Nanobody design against a GIY-YIG domain-containing protein

The starting design is a 117-residue nanobody aimed at a GIY-YIG domain-containing protein from Verrucomicrobiota, possibly just one domain of that protein. All structures and effects on binding here are computed, not measured, and may be mistaken.

Target: MASVYILQGTTGRYYIGCTEDIEKRVTRHNSGMVHSTKRIGLPVSLIAYCNVEDMAKARTLEAKLKSWKNSKKALQCIRSFNP

Starting binder: QVQLQESGGGLVQPGGSLRLSCAASGSNFRIAVNGWYRQAPGKQRELVAAIFSDGLTLYADSVKGRFTISRDNAKNTVYLQMNSLKPEDTAVYYCTAFLEESLEKYWGQGTQVTVSS

The predicted pose of the binder on its target:
């Protein structure tokens, strides 16, 4: 089980990532140890996620969402998988 | 505007198979993600399967290994092959399309699948 997720920082900017453990990953982002999310302003909020079968699929979906270069589209897509 | 039309639902015995189809029509559209959702009486609508334009597929745990989503890009049609059907698969099945060029998600009218002896 893996997840693709979207965080929002205090700057209003988004971050897209994937992980095998979303709770641990959000905690790590908020610890200040992750450069990319530190840049978007801490604390970050988990605002959407979806579960996928494995990390290989999670990485593929993350890359697809990032390829859109459109955070609103990515957010709406991820939210559509969770009612 | 995109319109989606499901077909292939019906009554089937446990252990049986059905193949659902969802044809998309309209002009000047490209679909980024097709999905199949289902809603049983008294329950919330749930994702069953999704397929992206690059071939990535996602499945709910409850259908993994039994259902297969596929897409014919030339026909703008998505399919759901449902094998080893169980009474708990009984629901209205809806197809969806999320477009490359917009934030809108389109829904079909739904097709009933009933698994009963």
């Amino acid at each position: 089980m893996a997840s693709v997720y979207i965080l929002q920082g205090t700057t209003g900017r988004y971050y897209i990532g994937c992980t095998e453990d979303i709770e641990k990953r959000v905690t790590r982002h908020n610890s200040g140890m992750v450069h990319s999310t530190k840049r978007i302003g801490l604390p970050v909020s988990l605002i959407a996620y979806c579960n996928v079968e494995d990390m290989a699929k999670a990485r593929t979906l993350e890359a697809k969402l990032k390829s859109w270069k459109n955070s609103k589209k990515a957010l709406q897509c991820i939210r559509s998988f969770n009612p | 505007q995109v319109q989606l039309q499901e077909s292939g639902g019906g009554l089937v015995q446990p252990g049986g198979s059905l193949r659902l189809s969802c044809a998309a029509s309209g002009s000047n559209f490209r679909i980024a993600v097709n999905g199949w959702y289902r809603q049983a009486p008294g329950k919330q609508r749930e994702l069953v399967a999704a397929i992206f334009s690059d071939g990535l597929t996602l499945y709910a745990d409850s259908v993994k290994g039994r259902f297969t989503i596929s897409r014919d890009n030339a026909k703008n049609t998505v399919y759901l092959q449902m094998n080893s059907l169980k009474p708990e698969d009984t629901a209205v099945y809806y197809c969806t399309a999320f477009l490359e060029e917009s934030l809108e998600k389109y829904w079909g009218q739904g097709t009933q699948v009933t698994v009963s002896s």

The binder sits mainly against a helical surface. Its CDR2 loop meets target T60, L61 and K64, while CDR3 lies across target W68, K72, K73, Q76, C77 and S80. Residues from CDR1, CDR2 and the framework gather around target F81. Numbering runs sequentially along each chain, without an antibody scheme. Each variant is built on, and compared with, the best design so far, the incumbent.

Q: Binder L56, in CDR2, packs against target T60 and L61. Suppose L56D were present. Would the predicted binding be poorer?

A: No, it is predicted to be about as good as before, and the incumbent stays. The binder adopts a different pose, with D56 hydrogen-bonding to target W68 and forming a salt bridge with K73. The tie therefore says little about how aspartate suits the original spot.

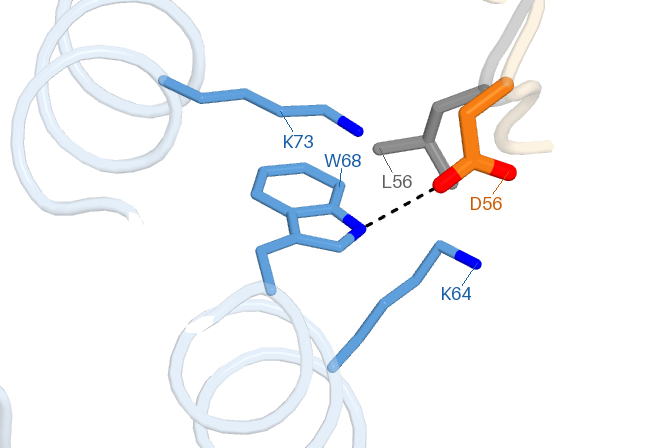
L56D near target K64, W68 and K73, with the old binder laid onto the new pose, the old side chain gray, the new one orange and target residues blue. Dashes in these pictures mark polar contacts in a single prediction; the text counts only contacts that most of the models share.

Q: Is L56F, replacing that same leucine against target T60 and L61, expected to enhance or reduce affinity?

A: It is expected to enhance it greatly, and this variant becomes the incumbent. F56 keeps both contacts and adds target K57 and K64. Lysines have long hydrocarbon stems beneath their charged tips, and the broad ring probably covers surface that leucine leaves exposed.

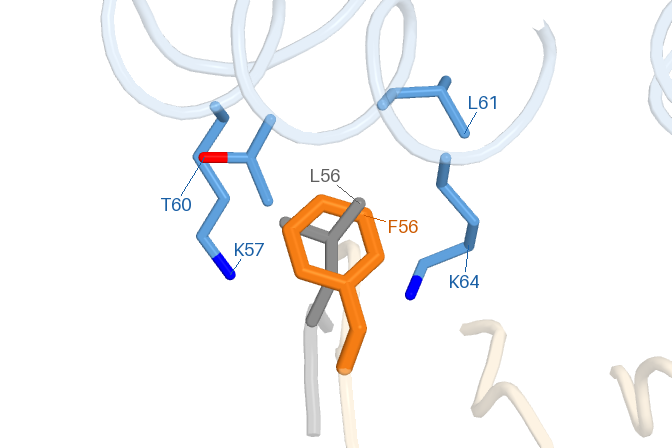
L56F with target K57, T60, L61 and K64.

Q: Binder F56 now rests on target K57, T60, L61 and K64. After F56A, is the design modelled as a worse binder than the incumbent?

A: Yes, it is predicted to bind worse. Alanine only grazes target T60, and binder F52 loses target C77. A lone methyl group seems too small to cover this stretch of helix.

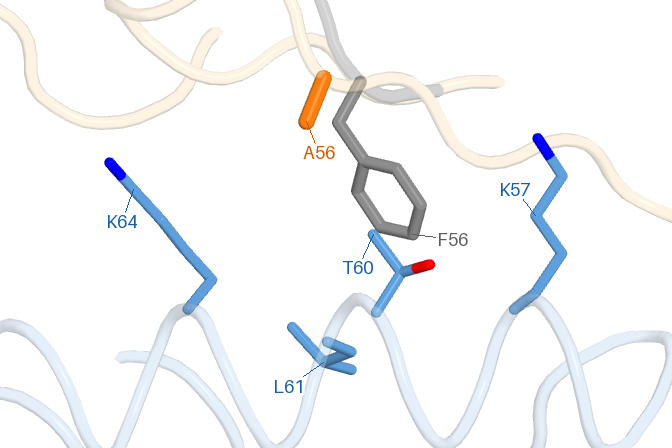
F56A with target K57, T60, L61 and K64.

Q: In the incumbent's CDR3, F98 packs against target Q76, C77 and S80. Is F98Y neutral for predicted binding?

A: No, it is computed to be very detrimental. Y98 lies against target W68 instead, and binder V33 and F52 also lose contacts. The added hydroxyl may be hard to accommodate where the phenylalanine sits.

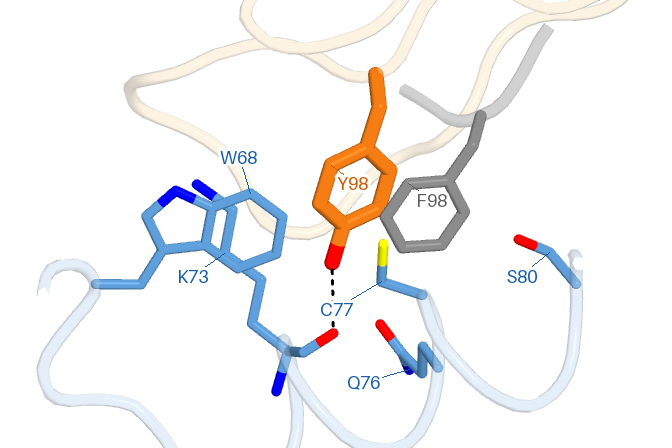
F98Y with target W68, K73, Q76, C77 and S80.

Q: Binder D54, in CDR2, forms a salt bridge with target K64. With D54H, is modelled binding tightened or loosened?

A: Much loosened, by the look of the model. Histidine touches the lysine, but the salt bridge is gone. A mostly uncharged ring is probably a poor substitute for a carboxylate beside this positive charge.

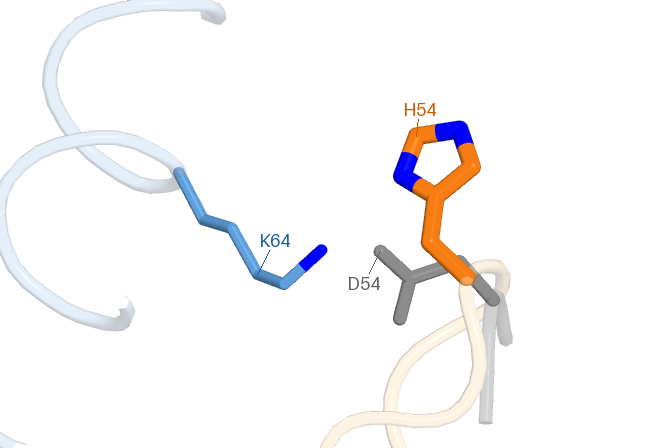
D54H with target K64.

Q: If F98S replaced the binder's ring on target Q76, C77 and S80, would the design be expected to lose grip?

A: Yes, its predicted grip loosens sharply. Serine makes no lasting contact with the target, and binder L103 loses target Q76. The small polar side chain likely leaves a gap.

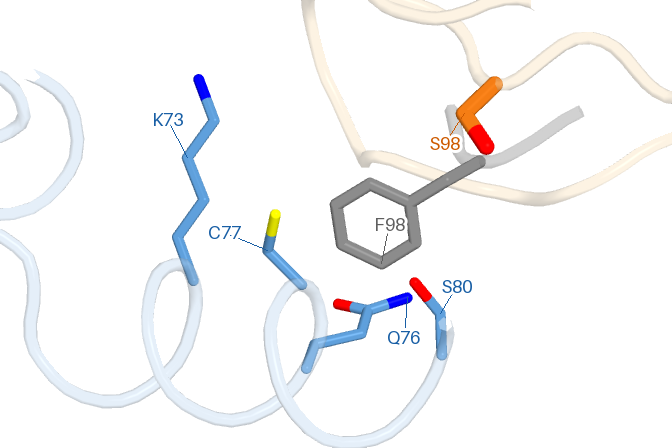
F98S with target K73, Q76, C77 and S80.

Q: Suppose F98M were present at that same spot over target Q76, C77 and S80. Would this be a poorer binder in the model?

A: Yes, the prediction is a poorer one, though the drop is smaller than with serine or tyrosine. Methionine keeps target Q76 and C77 but misses S80. A flexible hydrophobic chain seems to do only part of the ring's job.

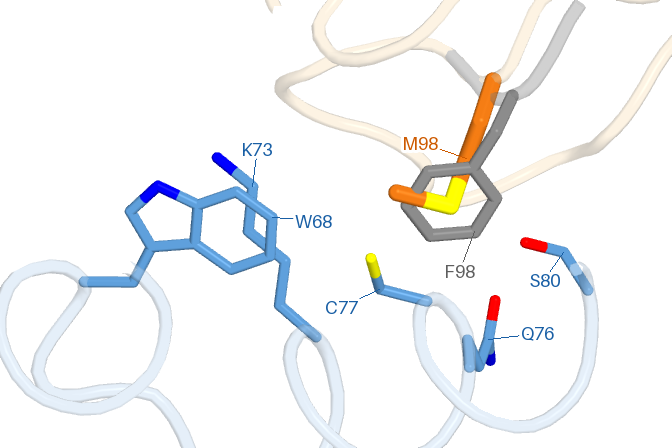
F98M with target W68, K73, Q76, C77 and S80.

Q: D54E lengthens the binder's acid that pairs with target K64. Is it expected to be affinity-enhancing or affinity-reducing?

A: It is expected to be reducing. E54 keeps the salt bridge and packs against the lysine, but binder F56 loses its own contact there. Charge appears to matter, since histidine fares worse still, yet the longer acid may disturb the neighboring ring.

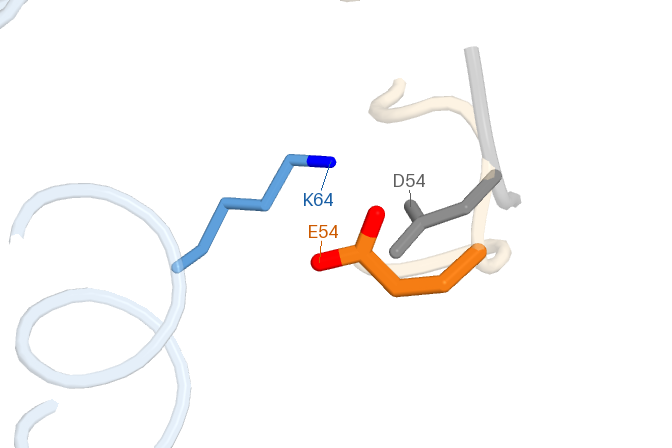
D54E with target K64.

Q: Binder R30, in CDR1, has no persistent contact with the target. Does R30T make for a worse predicted binder than the incumbent?

A: No, it is predicted to bind better, and it joins L56F in the new incumbent. T30 has no persistent contact either, though binder K105 gains a hydrogen bond to the backbone of target N82. The contacts offer no direct explanation. Shedding a positive charge could help against this lysine-rich surface, but that is conjecture.

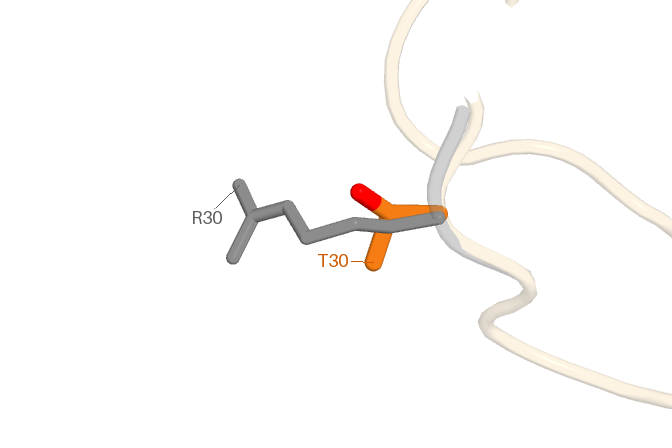
R30T, with no target residue near enough to be drawn.

Q: Binder F52, in CDR2, touches target L61, K64, W68, C77 and F81. Is F52I a neutral change in the model?

A: No, it is predicted to be highly detrimental. Isoleucine retains only target K64 and F81. Although hydrophobic, this shorter, branched side chain apparently cannot span the site as the ring does.

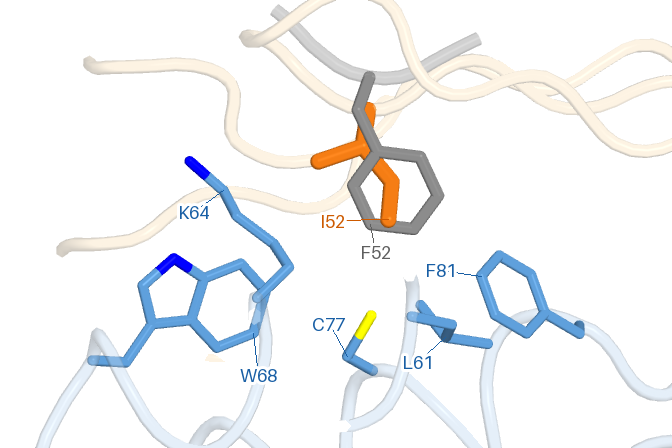
F52I with target L61, K64, W68, C77 and F81.

Q: Binder E100, in CDR3, makes a salt bridge with target K73. Does E100S tighten or loosen predicted binding?

A: Seemingly neither, as computed, so the incumbent stands. Serine hardly reaches the lysine and the bridge disappears. This pairing seems to add little, perhaps because water competes for both charges.

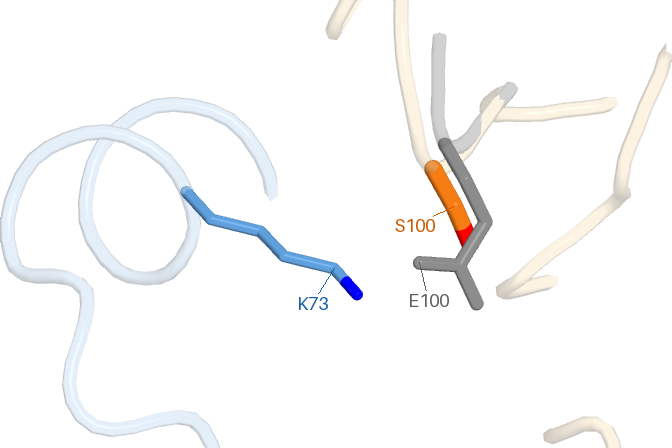
E100S with target K73.

Q: Binder V33, in CDR1, packs against target F81. If the V33N variant were made, would its modelled grip weaken?

A: Yes, it is expected to weaken greatly. Asparagine leaves target F81 and just brushes C77, while binder F52 loses target W68. A polar amide is probably ill-suited to this hydrophobic cluster.

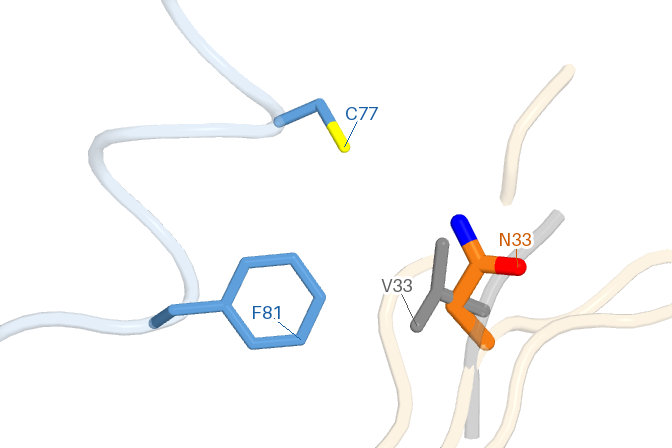
V33N with target C77 and F81.

Q: Suppose F52N replaced the binder's ring amid target L61, K64, W68, C77 and F81. Would a poorer binder be predicted?

A: Yes, the prediction is far poorer. No reliable pose emerges, so new contacts cannot be described. Taken with isoleucine, this suggests that the position needs both hydrophobicity and a ring's breadth.

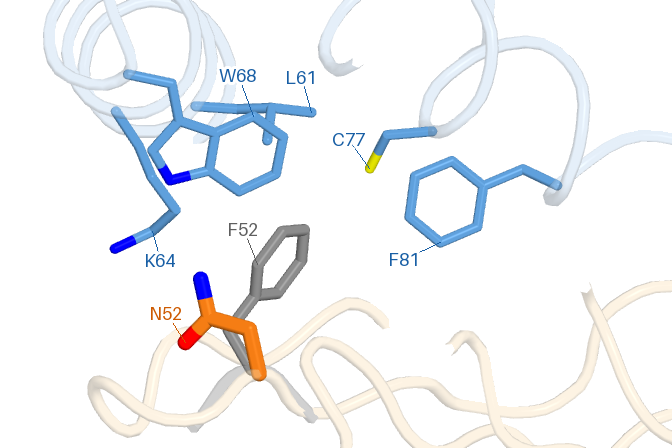
F52N laid onto the earlier design's pose, with target L61, K64, W68, C77 and F81.

Q: E100R reverses the charge of the binder residue paired with target K73. Is it expected to raise or lower affinity?

A: It is expected to lower it substantially. R100 has only a backbone hydrogen bond to the lysine, and binder K105 loses its bond to target N82. Since serine is tolerated, the missing salt bridge is an unlikely cause. Repulsion between positive charges, or arginine's bulk, fits better.

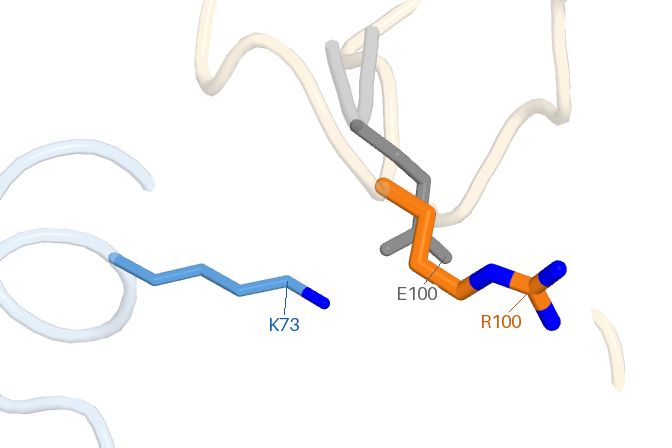
E100R with target K73.

Q: Binder A32, in CDR1, makes no sustained contact with the target. After A32V, is predicted binding worse than the incumbent's?

A: No, it is predicted to be better, and the incumbent now carries R30T/A32V/L56F. Valine packs against target W68 and K73, and binder framework residues Y37 and R45 pick up target P83. The two extra methyl groups probably fill space that alanine cannot reach.

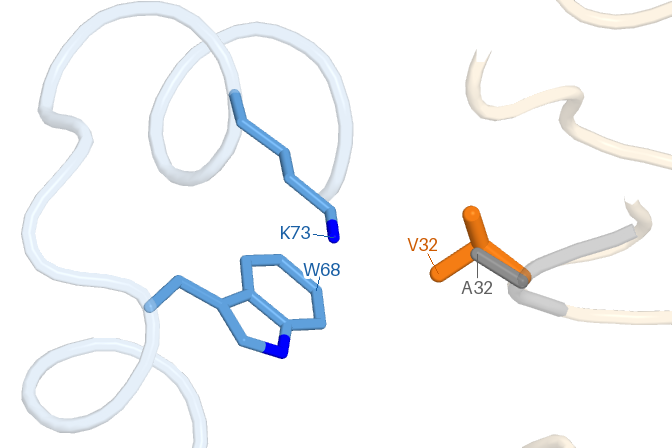
A32V with target W68 and K73.

Q: Binder F56 still covers target K57, T60, L61 and K64. Is F56I neutral as far as modelled binding goes?

A: No, it is computed to be detrimental. Isoleucine holds target T60 and K64 but gives up K57 and L61. As with leucine and alanine, an aliphatic side chain seems to cover too little of the patch.

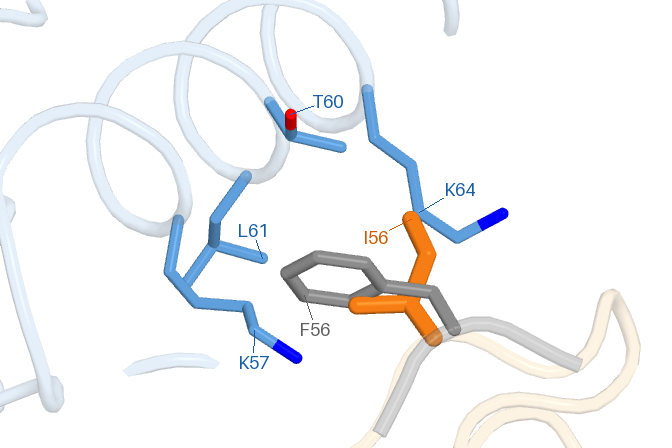
F56I with target K57, T60, L61 and K64.

Q: With F98Q in place of the binder's ring against target Q76, C77 and S80, is predicted binding tightened or loosened?

A: It is greatly loosened, judging by the model. Glutamine hydrogen-bonds to target S80 but loses the packing, while binder V32 loses target W68 and binder Y37 loses target F81. One polar bond apparently cannot repay the lost hydrophobic contact.

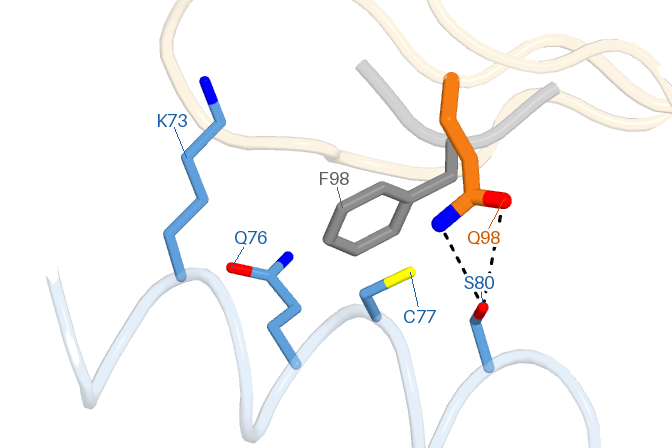
F98Q with target K73, Q76, C77 and S80.

Q: Binder L58, in CDR2, packs against target V52, K57 and F81. Would an L58Y variant be expected to lose grip?

A: Yes, its predicted grip is much weaker. Tyrosine keeps only target V52, and binder V33 loses target F81 too. The larger side chain may not fit here, unsettling the cluster around that target ring.

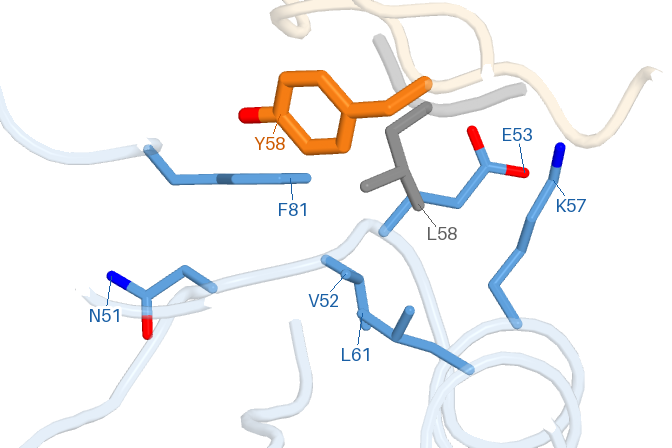
L58Y with target N51, V52, E53, K57, L61 and F81.

Q: Binder F98 still contacts target Q76, C77 and S80. Suppose F98Y were present again, now alongside R30T/A32V/L56F. Would the model show a poorer binder?

A: Yes, a far poorer one is predicted. This time Y98 keeps all three contacts and hydrogen-bonds to the backbone of target K73 and C77, though binder E100 loses its packing against target K73. The contacts do not explain so large a drop. Burying the hydroxyl may cost more than its bonds return.

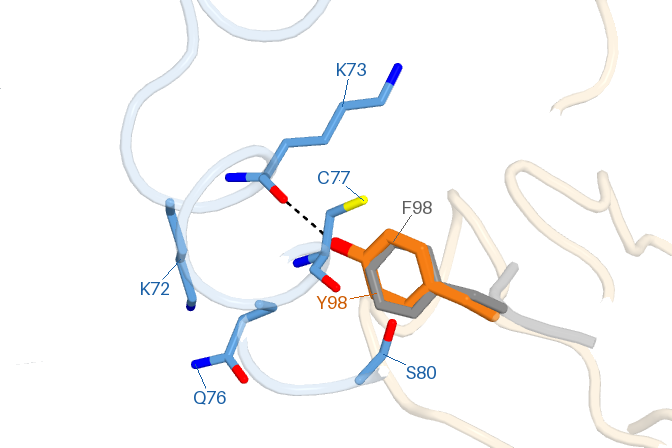
F98Y with target K72, K73, Q76, C77 and S80.

The best design overall is R30T/A32V/L56F. It is predicted to bind far better than the start, and its interface is modelled with confidence.

Final binder: QVQLQESGGGLVQPGGSLRLSCAASGSNFTIVVNGWYRQAPGKQRELVAAIFSDGFTLYADSVKGRFTISRDNAKNTVYLQMNSLKPEDTAVYYCTAFLEESLEKYWGQGTQVTVSS

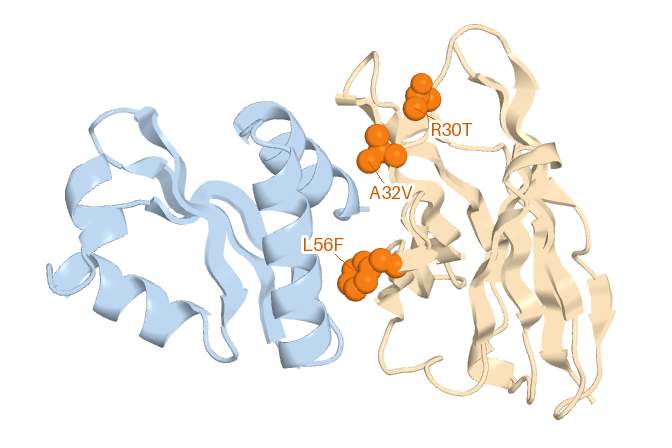
The whole final complex, with the target pale blue, the binder pale orange and the side chains that differ from the start as orange spheres.

The predictions favor a hydrophobic interface carried by three binder phenylalanines: F52 amid target L61, K64, W68, C77 and F81; F56 across target K57, T60, L61 and K64; and F98 against target Q76, C77 and S80. Around them, they favor modest aliphatic side chains, with V32 against target W68 and K73, and V33 and L58 against target F81.

They also favor a short acid at binder position 54 for target K64, and threonine over arginine at position 30. Position 100 accepts glutamate or serine. The changes they advise against are arginine at 100, smaller or polar replacements for the three rings, a polar amide at 33, and tyrosine at 58 or 98, even where it brings new hydrogen bonds.